Student: The target is a DUF4145 domain-containing protein from Gammaproteobacteria: MPNKSLNFEMLRHKWPEIADLGAMAERYVYNDPETSLVKLRNMVELIVRWIYREERLPQGYRPNLFDLIKDDVFVDLMPKPIHGKLDILRQYGNKAAHGEKCEQKHSVWLLCNDPAVPAQLSGFGIGLRRCFHL

The starting design is a 63-residue minibinder: MSRRERRRRRIFRQIREIKRRFGADTEESRREIRALRDSVPYADGDDDEGLTLTDYLIFVLAL

Computed backbone of the complex, before any changes:
């Protein structure tokens, strides 16, 4: 089964579409960072929309991902480090989708929860000196 | 406060305590956090759904 994820496979039993997007992002992380970042942004959108349903959070009319992430009901629910990761993934994925130049280090930094990845390239890529791993 | 929120707060507290005891960025702490993830109590889990996606993200952040 070629679509196994290194970082998100534990999600497959209940959220297979999210696991698939994670696996695709991993496949492209080194050789096509733009595609990887777009897949990560798509994964974030599924995660956020599922959390809204799961936690029964109120929604406005047809919200986009920005609206969902920035709404106080979601901000108050999420620990700040998790919220920050989701928002940064949204921002970098949007940049990649609009054709902005992306570097391999950005996709690696944003995707990596694997201890095999060097510390300066793993974890949250903006402003962080240390990395957190699965 | 919902039952899901209470469970999430308890998981976060347990993760913080593991990091305090074993060091925040050590293999010992990661091993304990994975064990906690794998042992999520059935009484605190949602029998209809198991771990929530929010709970999973807490573990992702911690590891």
């Amino acid at each position: 089964m070629p679509n196994k994820s290194l970082n998100f496979e534990m999600l497959r039993h209940k959220w297979p579409e999210i696991a698939d997007l994670g696996a695709m992002a991993e496949r492209y992380v080194y050789n096509d960072p733009e595609t990887s970042l777009v897949k990560l942004r798509n994964m974030v959108e599924l995660i956020v929309r599922w959390i809204y349903r799961e936690e029964r959070l109120p929604q406005g009319y047809r919200p986009n991902l920005f609206d969902l992430i920035k709404d106080d009901v979601f901000v108050d629910l999420m620990p700040k480090p998790i919220h920050g990761k989701l928002d940064i993934l949204r921002q970098y994925g949007n940049k990649a989708a609009h054709g902005e130049k992306c570097e391999q280090k950005h996709s690696v930094w944003l995707l990596c929860n694997d201890p095999a990845v060097p510390a300066q390239l793993s974890g949250f890529g903006i402003g962080l000196r240390r990395c957190f791993h699965l | 406060m919902s039952r899901r929120e209470r469970r999430r707060r308890r998981i976060f507290r347990q993760i913080r305590e593991i990091k305090r005891r074993f060091g925040a960025d050590t293999e010992e702490s990661r091993r304990e956090i994975r064990a906690l993830r794998d042992s999520v109590p059935y009484a605190d889990g949602d029998d209809d759904e198991g771990l929530t996606l929010t709970d999973y993200l807490i573990f992702v952040l911690a590891l």

How does it sit?

Tutor: Every structure and binding effect here is computed, not measured. The binder leans mostly on helix 3. Its Leu53 nestles among target Trp15, Ile47, Trp50 and Ile51, its Tyr56 covers target Met10 and Leu11, and its Leu57 and Leu61 meet target Ile82. From helix 1, Arg4 hydrogen-bonds to the backbone of target Glu54, and Arg8 forms a salt bridge with target Glu55. This design is our reference until a candidate outranks it.

Student: What does F12L do in helix 1?

Tutor: Predicted binding is essentially unchanged, so the reference stays. Neither side chain keeps a steady hold on the target, although the binder shifts and its Thr52 leaves target Glu54.

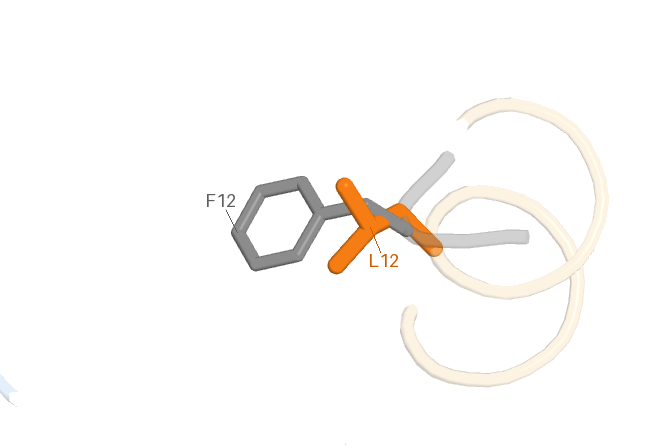
F12L, with the old side chain gray and the new one orange; target residues, blue in close-ups, are too distant to appear. Dashes in these pictures mark polar contacts in a single prediction; the description keeps to bonds found in a majority of the models.

Student: And K19E+R34A+I58N+L61R?

Tutor: That candidate ranks lower, and its placement is uncertain. Binder Leu61 and, more lightly, Ile58 touch target Ile82 in the reference. Polar replacements may suit that greasy surface poorly, but no mutation can be blamed individually.

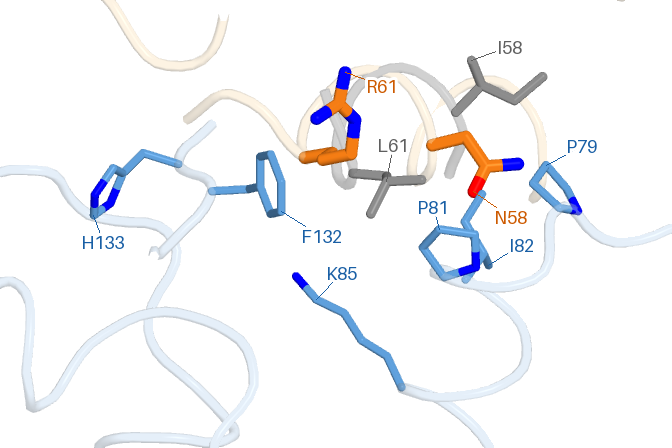
L61R and I58N laid onto the reference pose, near target Pro79, Pro81, Ile82 and Lys85.

Student: What about R4Q+L51F+Y56M+L63K?

Tutor: Predicted binding is reduced. The binder gives up Arg4 beside target Glu54, the ring over target Met10 and Leu11, and the leucine against target Leu134. Any of these could matter, and the new contacts cannot be read reliably.

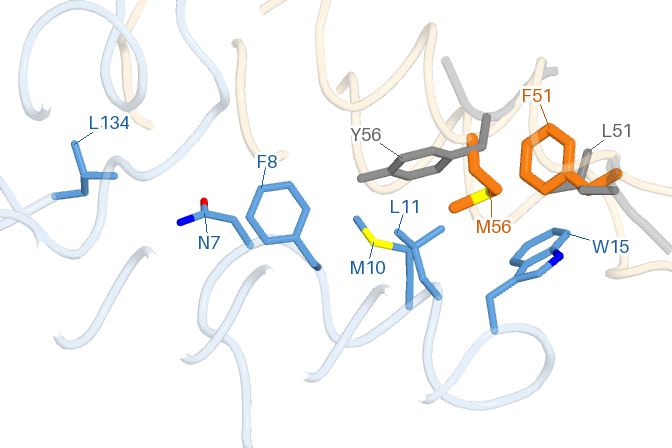
Y56M and L51F, with target Met10, Leu11 and Trp15.

Student: How does R30H+L51N+L53M+L57F fare?

Tutor: It is predicted to bind worse, with no dependable arrangement. Binder positions 53 and 57 stay hydrophobic, so perhaps shape matters around target Trp50 and Ile82, though the other mutations may contribute.

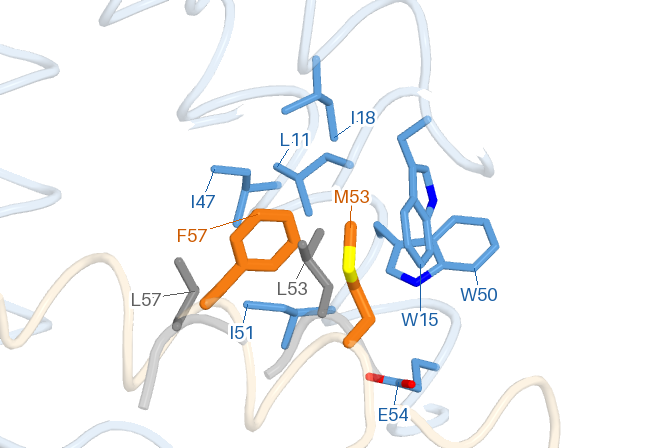
L53M and L57F, with target Trp15, Ile47, Trp50 and Ile51.

Student: What happens with A62I in helix 3?

Tutor: It is predicted to destabilize the complex. Binder Ala62 has no steady target partner and the candidate's position is unclear, so contacts don't explain this.

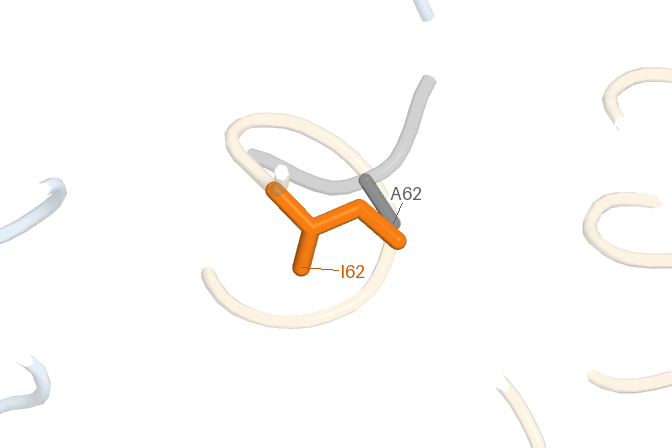
A62I laid onto the reference pose, with no target residue close enough to draw.

Student: And the loop mutation E49D?

Tutor: It ranks about level with the reference and is not kept. The pose moves, but the shorter acid, like the longer, finds no lasting target contact.

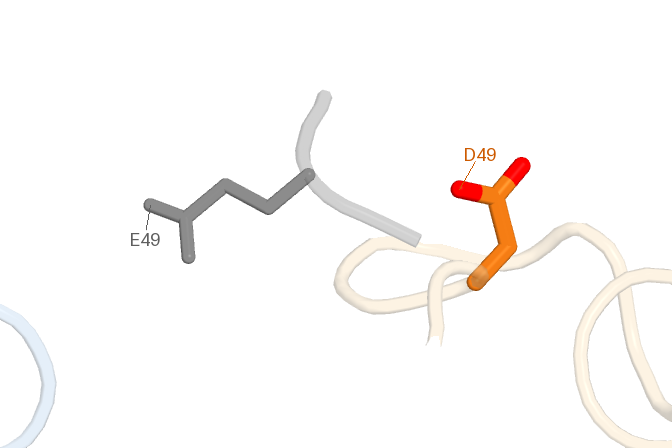
E49D, with the old binder laid onto the new pose and no target residue in range.

Student: What about L63I, at the binder's tip?

Tutor: Predicted binding is about the same. The leucine rests against target Leu134. Isoleucine preserves its greasy character, but whether it preserves that contact is uncertain.

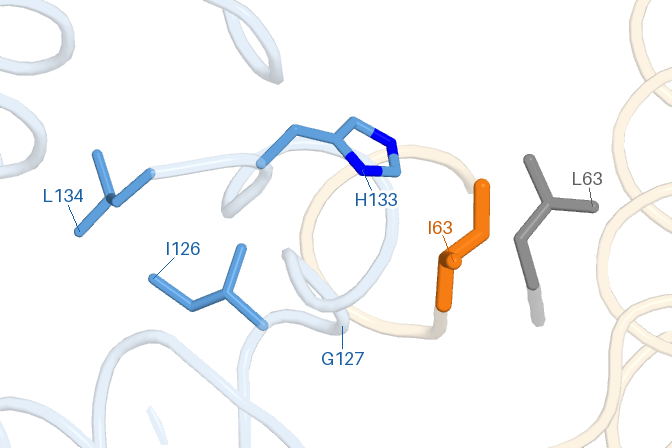
L63I, with target Ile126, Gly127, His133 and Leu134.

Student: And T52Y, in the loop before helix 3?

Tutor: The ranking hardly moves. Binder Thr52 lies against target Glu54, while the bulkier tyrosine cannot be placed with confidence. The threonine stays.

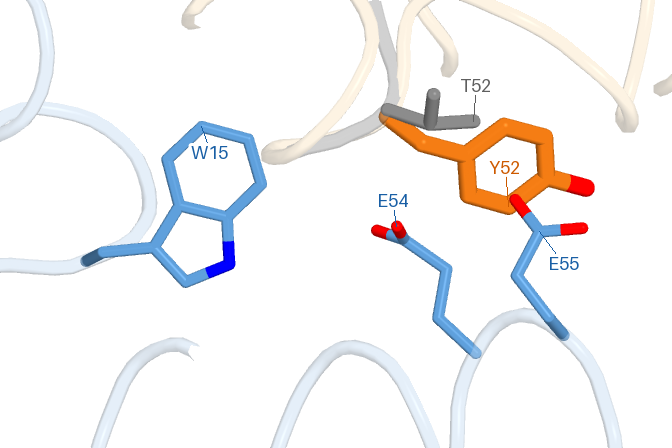
T52Y laid onto the reference pose, near target Trp15, Glu54 and Glu55.

Student: What does L63V do?

Tutor: It leaves predicted binding roughly unchanged, so the start remains the reference. Valine trades target Leu134 for glancing contact with Lys85 and Ile126. As the pose shifts, binder Phe12 reaches target Pro79 and Pro81, and binder Leu57 reaches target Ile47, but binder Leu61 leaves Pro81. Gains and losses may cancel.

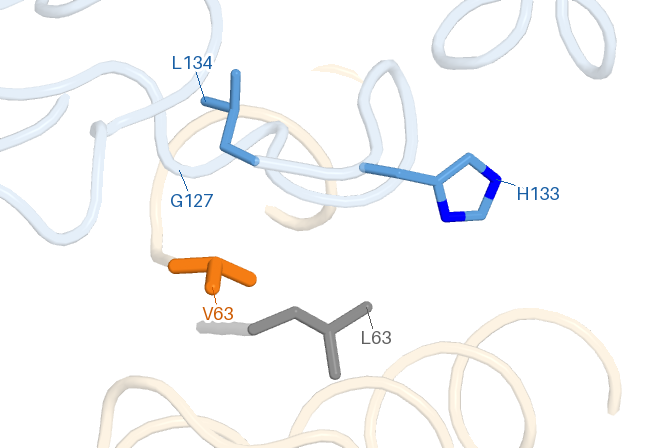
L63V, with target Gly127, His133 and Leu134.

Student: How about R4I+R34W+E49V+L51A?

Tutor: This candidate is predicted to bind more weakly, and its pose is unresolved. Isoleucine cannot reproduce binder Arg4's hydrogen bond to target Glu54. That is a plausible cost, since the other replaced residues at most brush the target, but it isn't isolated here.

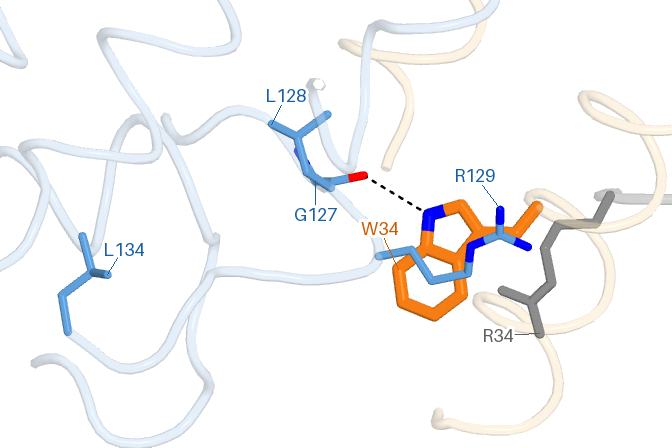
R34W, with target Gly127, Leu128, Arg129 and Leu134.

Student: And E5Q+D25K+R34Y+G50P?

Tutor: It ranks far higher and becomes the reference. In a binder loop, Asp25 only grazes target Arg130, whereas Lys25 lies against target Asn113 and hydrogen-bonds to it. Binder Gln5 now brushes target Asp76 and Leu77, where shedding a negative charge may help. Binder Tyr34 and Pro50 make no steady contact, though proline might stiffen its loop.

The pose also shifts. Binder Phe12 gains target Pro79 and Pro81, binder Leu57 and Leu61 lose target Ile82 and Pro81 respectively, and binder Arg30 nears the like-charged target Arg129. The credit belongs to the whole set.

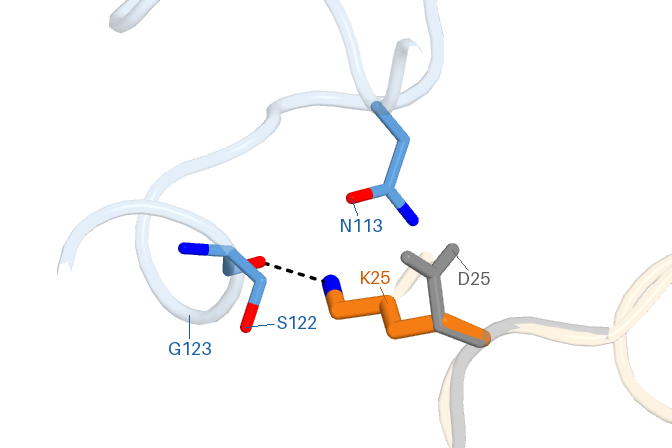
D25K, with the old binder laid onto the new pose, near target Asn113, Ser122 and Gly123.

Student: What does L61Y do in helix 3?

Tutor: It is predicted to bind more tightly, and is carried forward. In the outgoing reference, binder Leu61 touches target Ile82, Lys85, Leu86 and Ile126, with a backbone hydrogen bond to Lys85. Tyrosine instead lies across target Pro81, Ile82 and Lys85, and binder Leu57 regains Ile82. Aromatic rings often sit well on proline, which may explain the gain. Binder Arg30 also parts from target Arg129, perhaps easing repulsion, although binder Phe12 and Lys25 lose some packing.

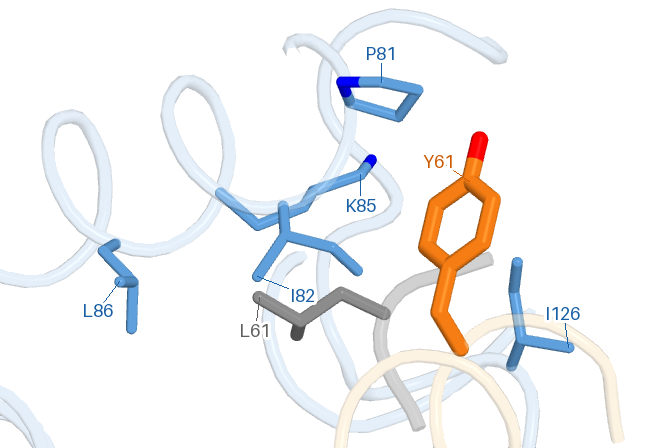
L61Y, with target Pro81, Ile82, Lys85, Leu86 and Ile126.

Student: What about Q5H+R8L+R37F+L57Y?

Tutor: Predicted binding is sharply reduced, with no trustworthy pose. Leucine cannot keep binder Arg8's salt bridge to target Glu55, and tyrosine may crowd the space binder Leu57 fills among target Ile47, Ile82 and Phe124. These effects can't be separated.

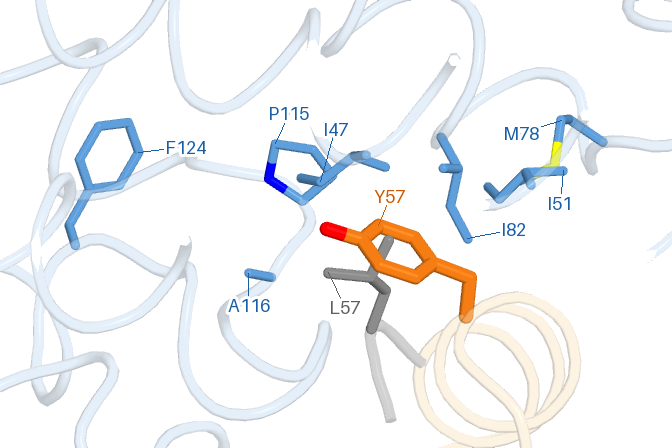
L57Y, with target Ile47, Ile51, Met78, Ile82 and Phe124.

Student: And R4E alone?

Tutor: It ranks lower. In this reference, binder Arg4 hydrogen-bonds to the backbone of target Glu54 and forms a salt bridge with target Glu55. Glutamate holds neither, as one might expect of an acid facing acids.

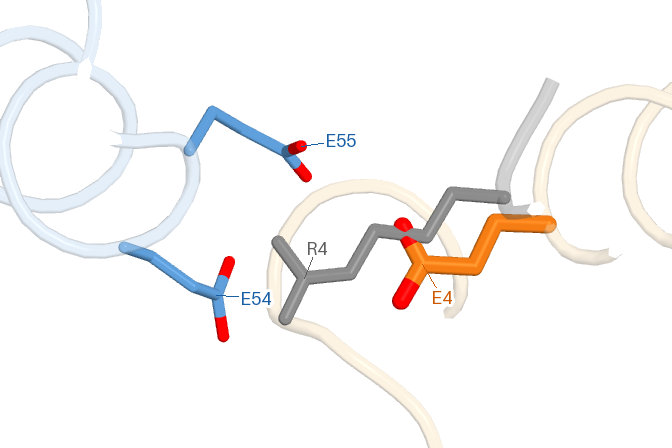
R4E, with target Glu54 and Glu55.

Student: How does R4M compare with the reference?

Tutor: It is predicted to bind far worse, and its placement is doubtful. Methionine is long but uncharged, so repulsion alone cannot explain both results at this position. Losing arginine's positive charge and hydrogen bonding is the likelier common cause.

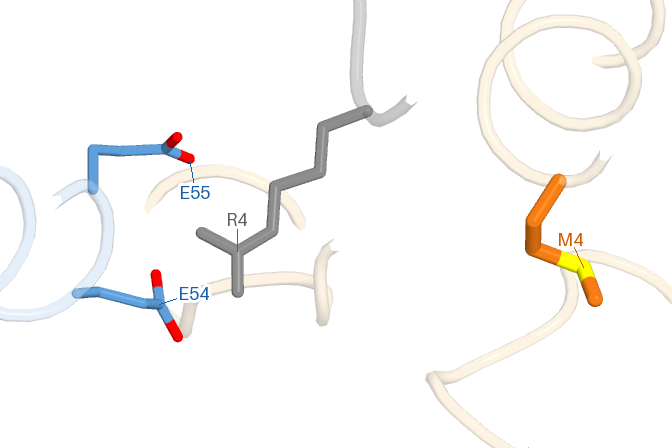
R4M laid onto the reference pose, beside target Glu54 and Glu55.

Student: What happens with F12H?

Tutor: Predicted binding is practically unchanged, so phenylalanine stays. Either ring rests on target Pro79, which may be why. Elsewhere, binder Tyr34 and Arg37 gain target Met10 and binder Lys25 gains target Asp114, while binder Tyr61 loses target Lys85. Extra contacts need not raise the ranking.

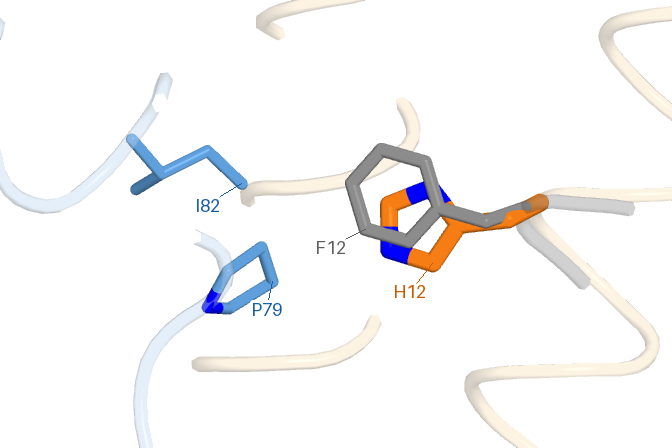
F12H, with target Pro79 and Ile82.

Student: And T54I in helix 3?

Tutor: That mutation is predicted to stabilize the complex greatly, giving a new reference. Threonine touches target Met78 and Pro79; isoleucine keeps both and adds Ile51, Glu55 and Leu77. A larger, nonpolar side chain probably fills this mostly hydrophobic patch better. Binder Gln5 also gains a hydrogen bond to the backbone of target Leu77, and binder Lys25 meets target Arg130, while binder Tyr61 leaves target Lys85.

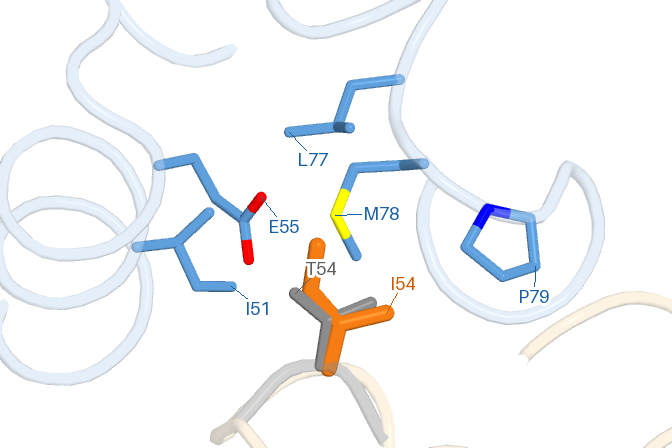
T54I, with target Ile51, Glu55, Leu77, Met78 and Pro79.

Student: What does L53Q do next door?

Tutor: It ranks far lower, and no reliable pose emerges. Binder Leu53 sits among target Trp15, Ile47, Trp50 and Ile51. Glutamine's amide would probably give up water there without finding good hydrogen-bond partners.

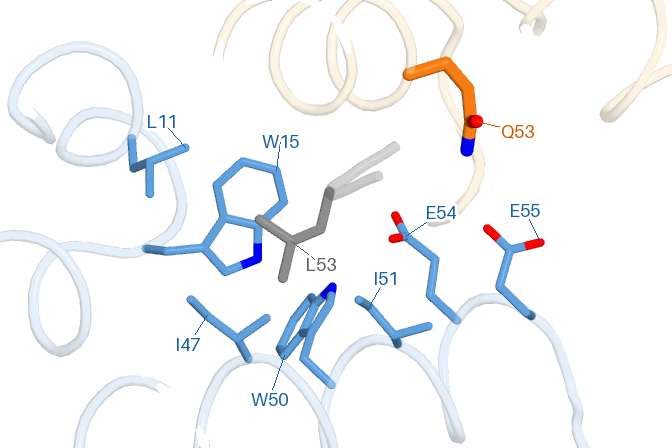
L53Q laid onto the reference pose, among target Trp15, Ile47, Trp50 and Ile51.

Student: Which design ranks highest overall?

Tutor: The one carrying E5Q+D25K+R34Y+G50P+T54I+L61Y, predicted to bind far better than the start, with a confidently modelled interface: MSRRQRRRRRIFRQIREIKRRFGAKTEESRREIYALRDSVPYADGDDDEPLTLIDYLIFVYAL

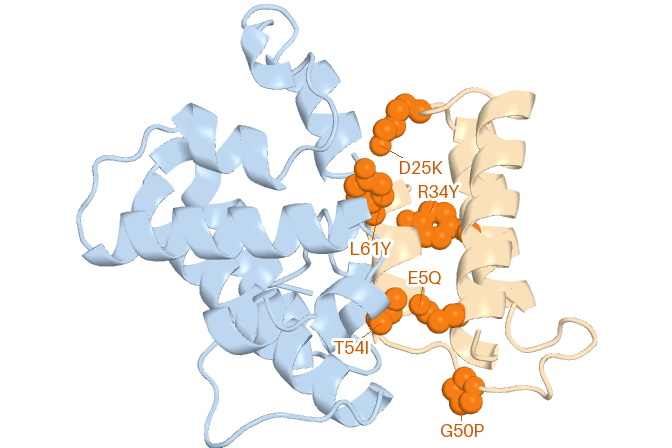
The final complex, with the target pale blue, the binder pale orange and side chains that differ from the start as orange spheres.

Student: So what does this target want from a binder?

Tutor: The predictions favor a hydrophobic face on helix 3: leucine at binder position 53 for target Trp15 and Trp50, isoleucine at 54 for target Ile51 and Met78, and tyrosine at 61 for target Pro81 and Ile82. Binder Leu57, against target Ile47 and Ile82, and binder Tyr56, over target Met10 and Leu11, extend that face, though neither is varied alone.

Beside it, they favor arginine at binder position 4, and probably 8, facing the acidic patch at target Glu54 and Glu55. Binder Gln5, Lys25, Tyr34 and Pro50 are supported only as a group, while positions 12, 49, 52 and 63 tolerate the single swaps tried. They disfavor putting a polar side chain at binder position 53, or replacing Arg4 with an acidic or neutral one.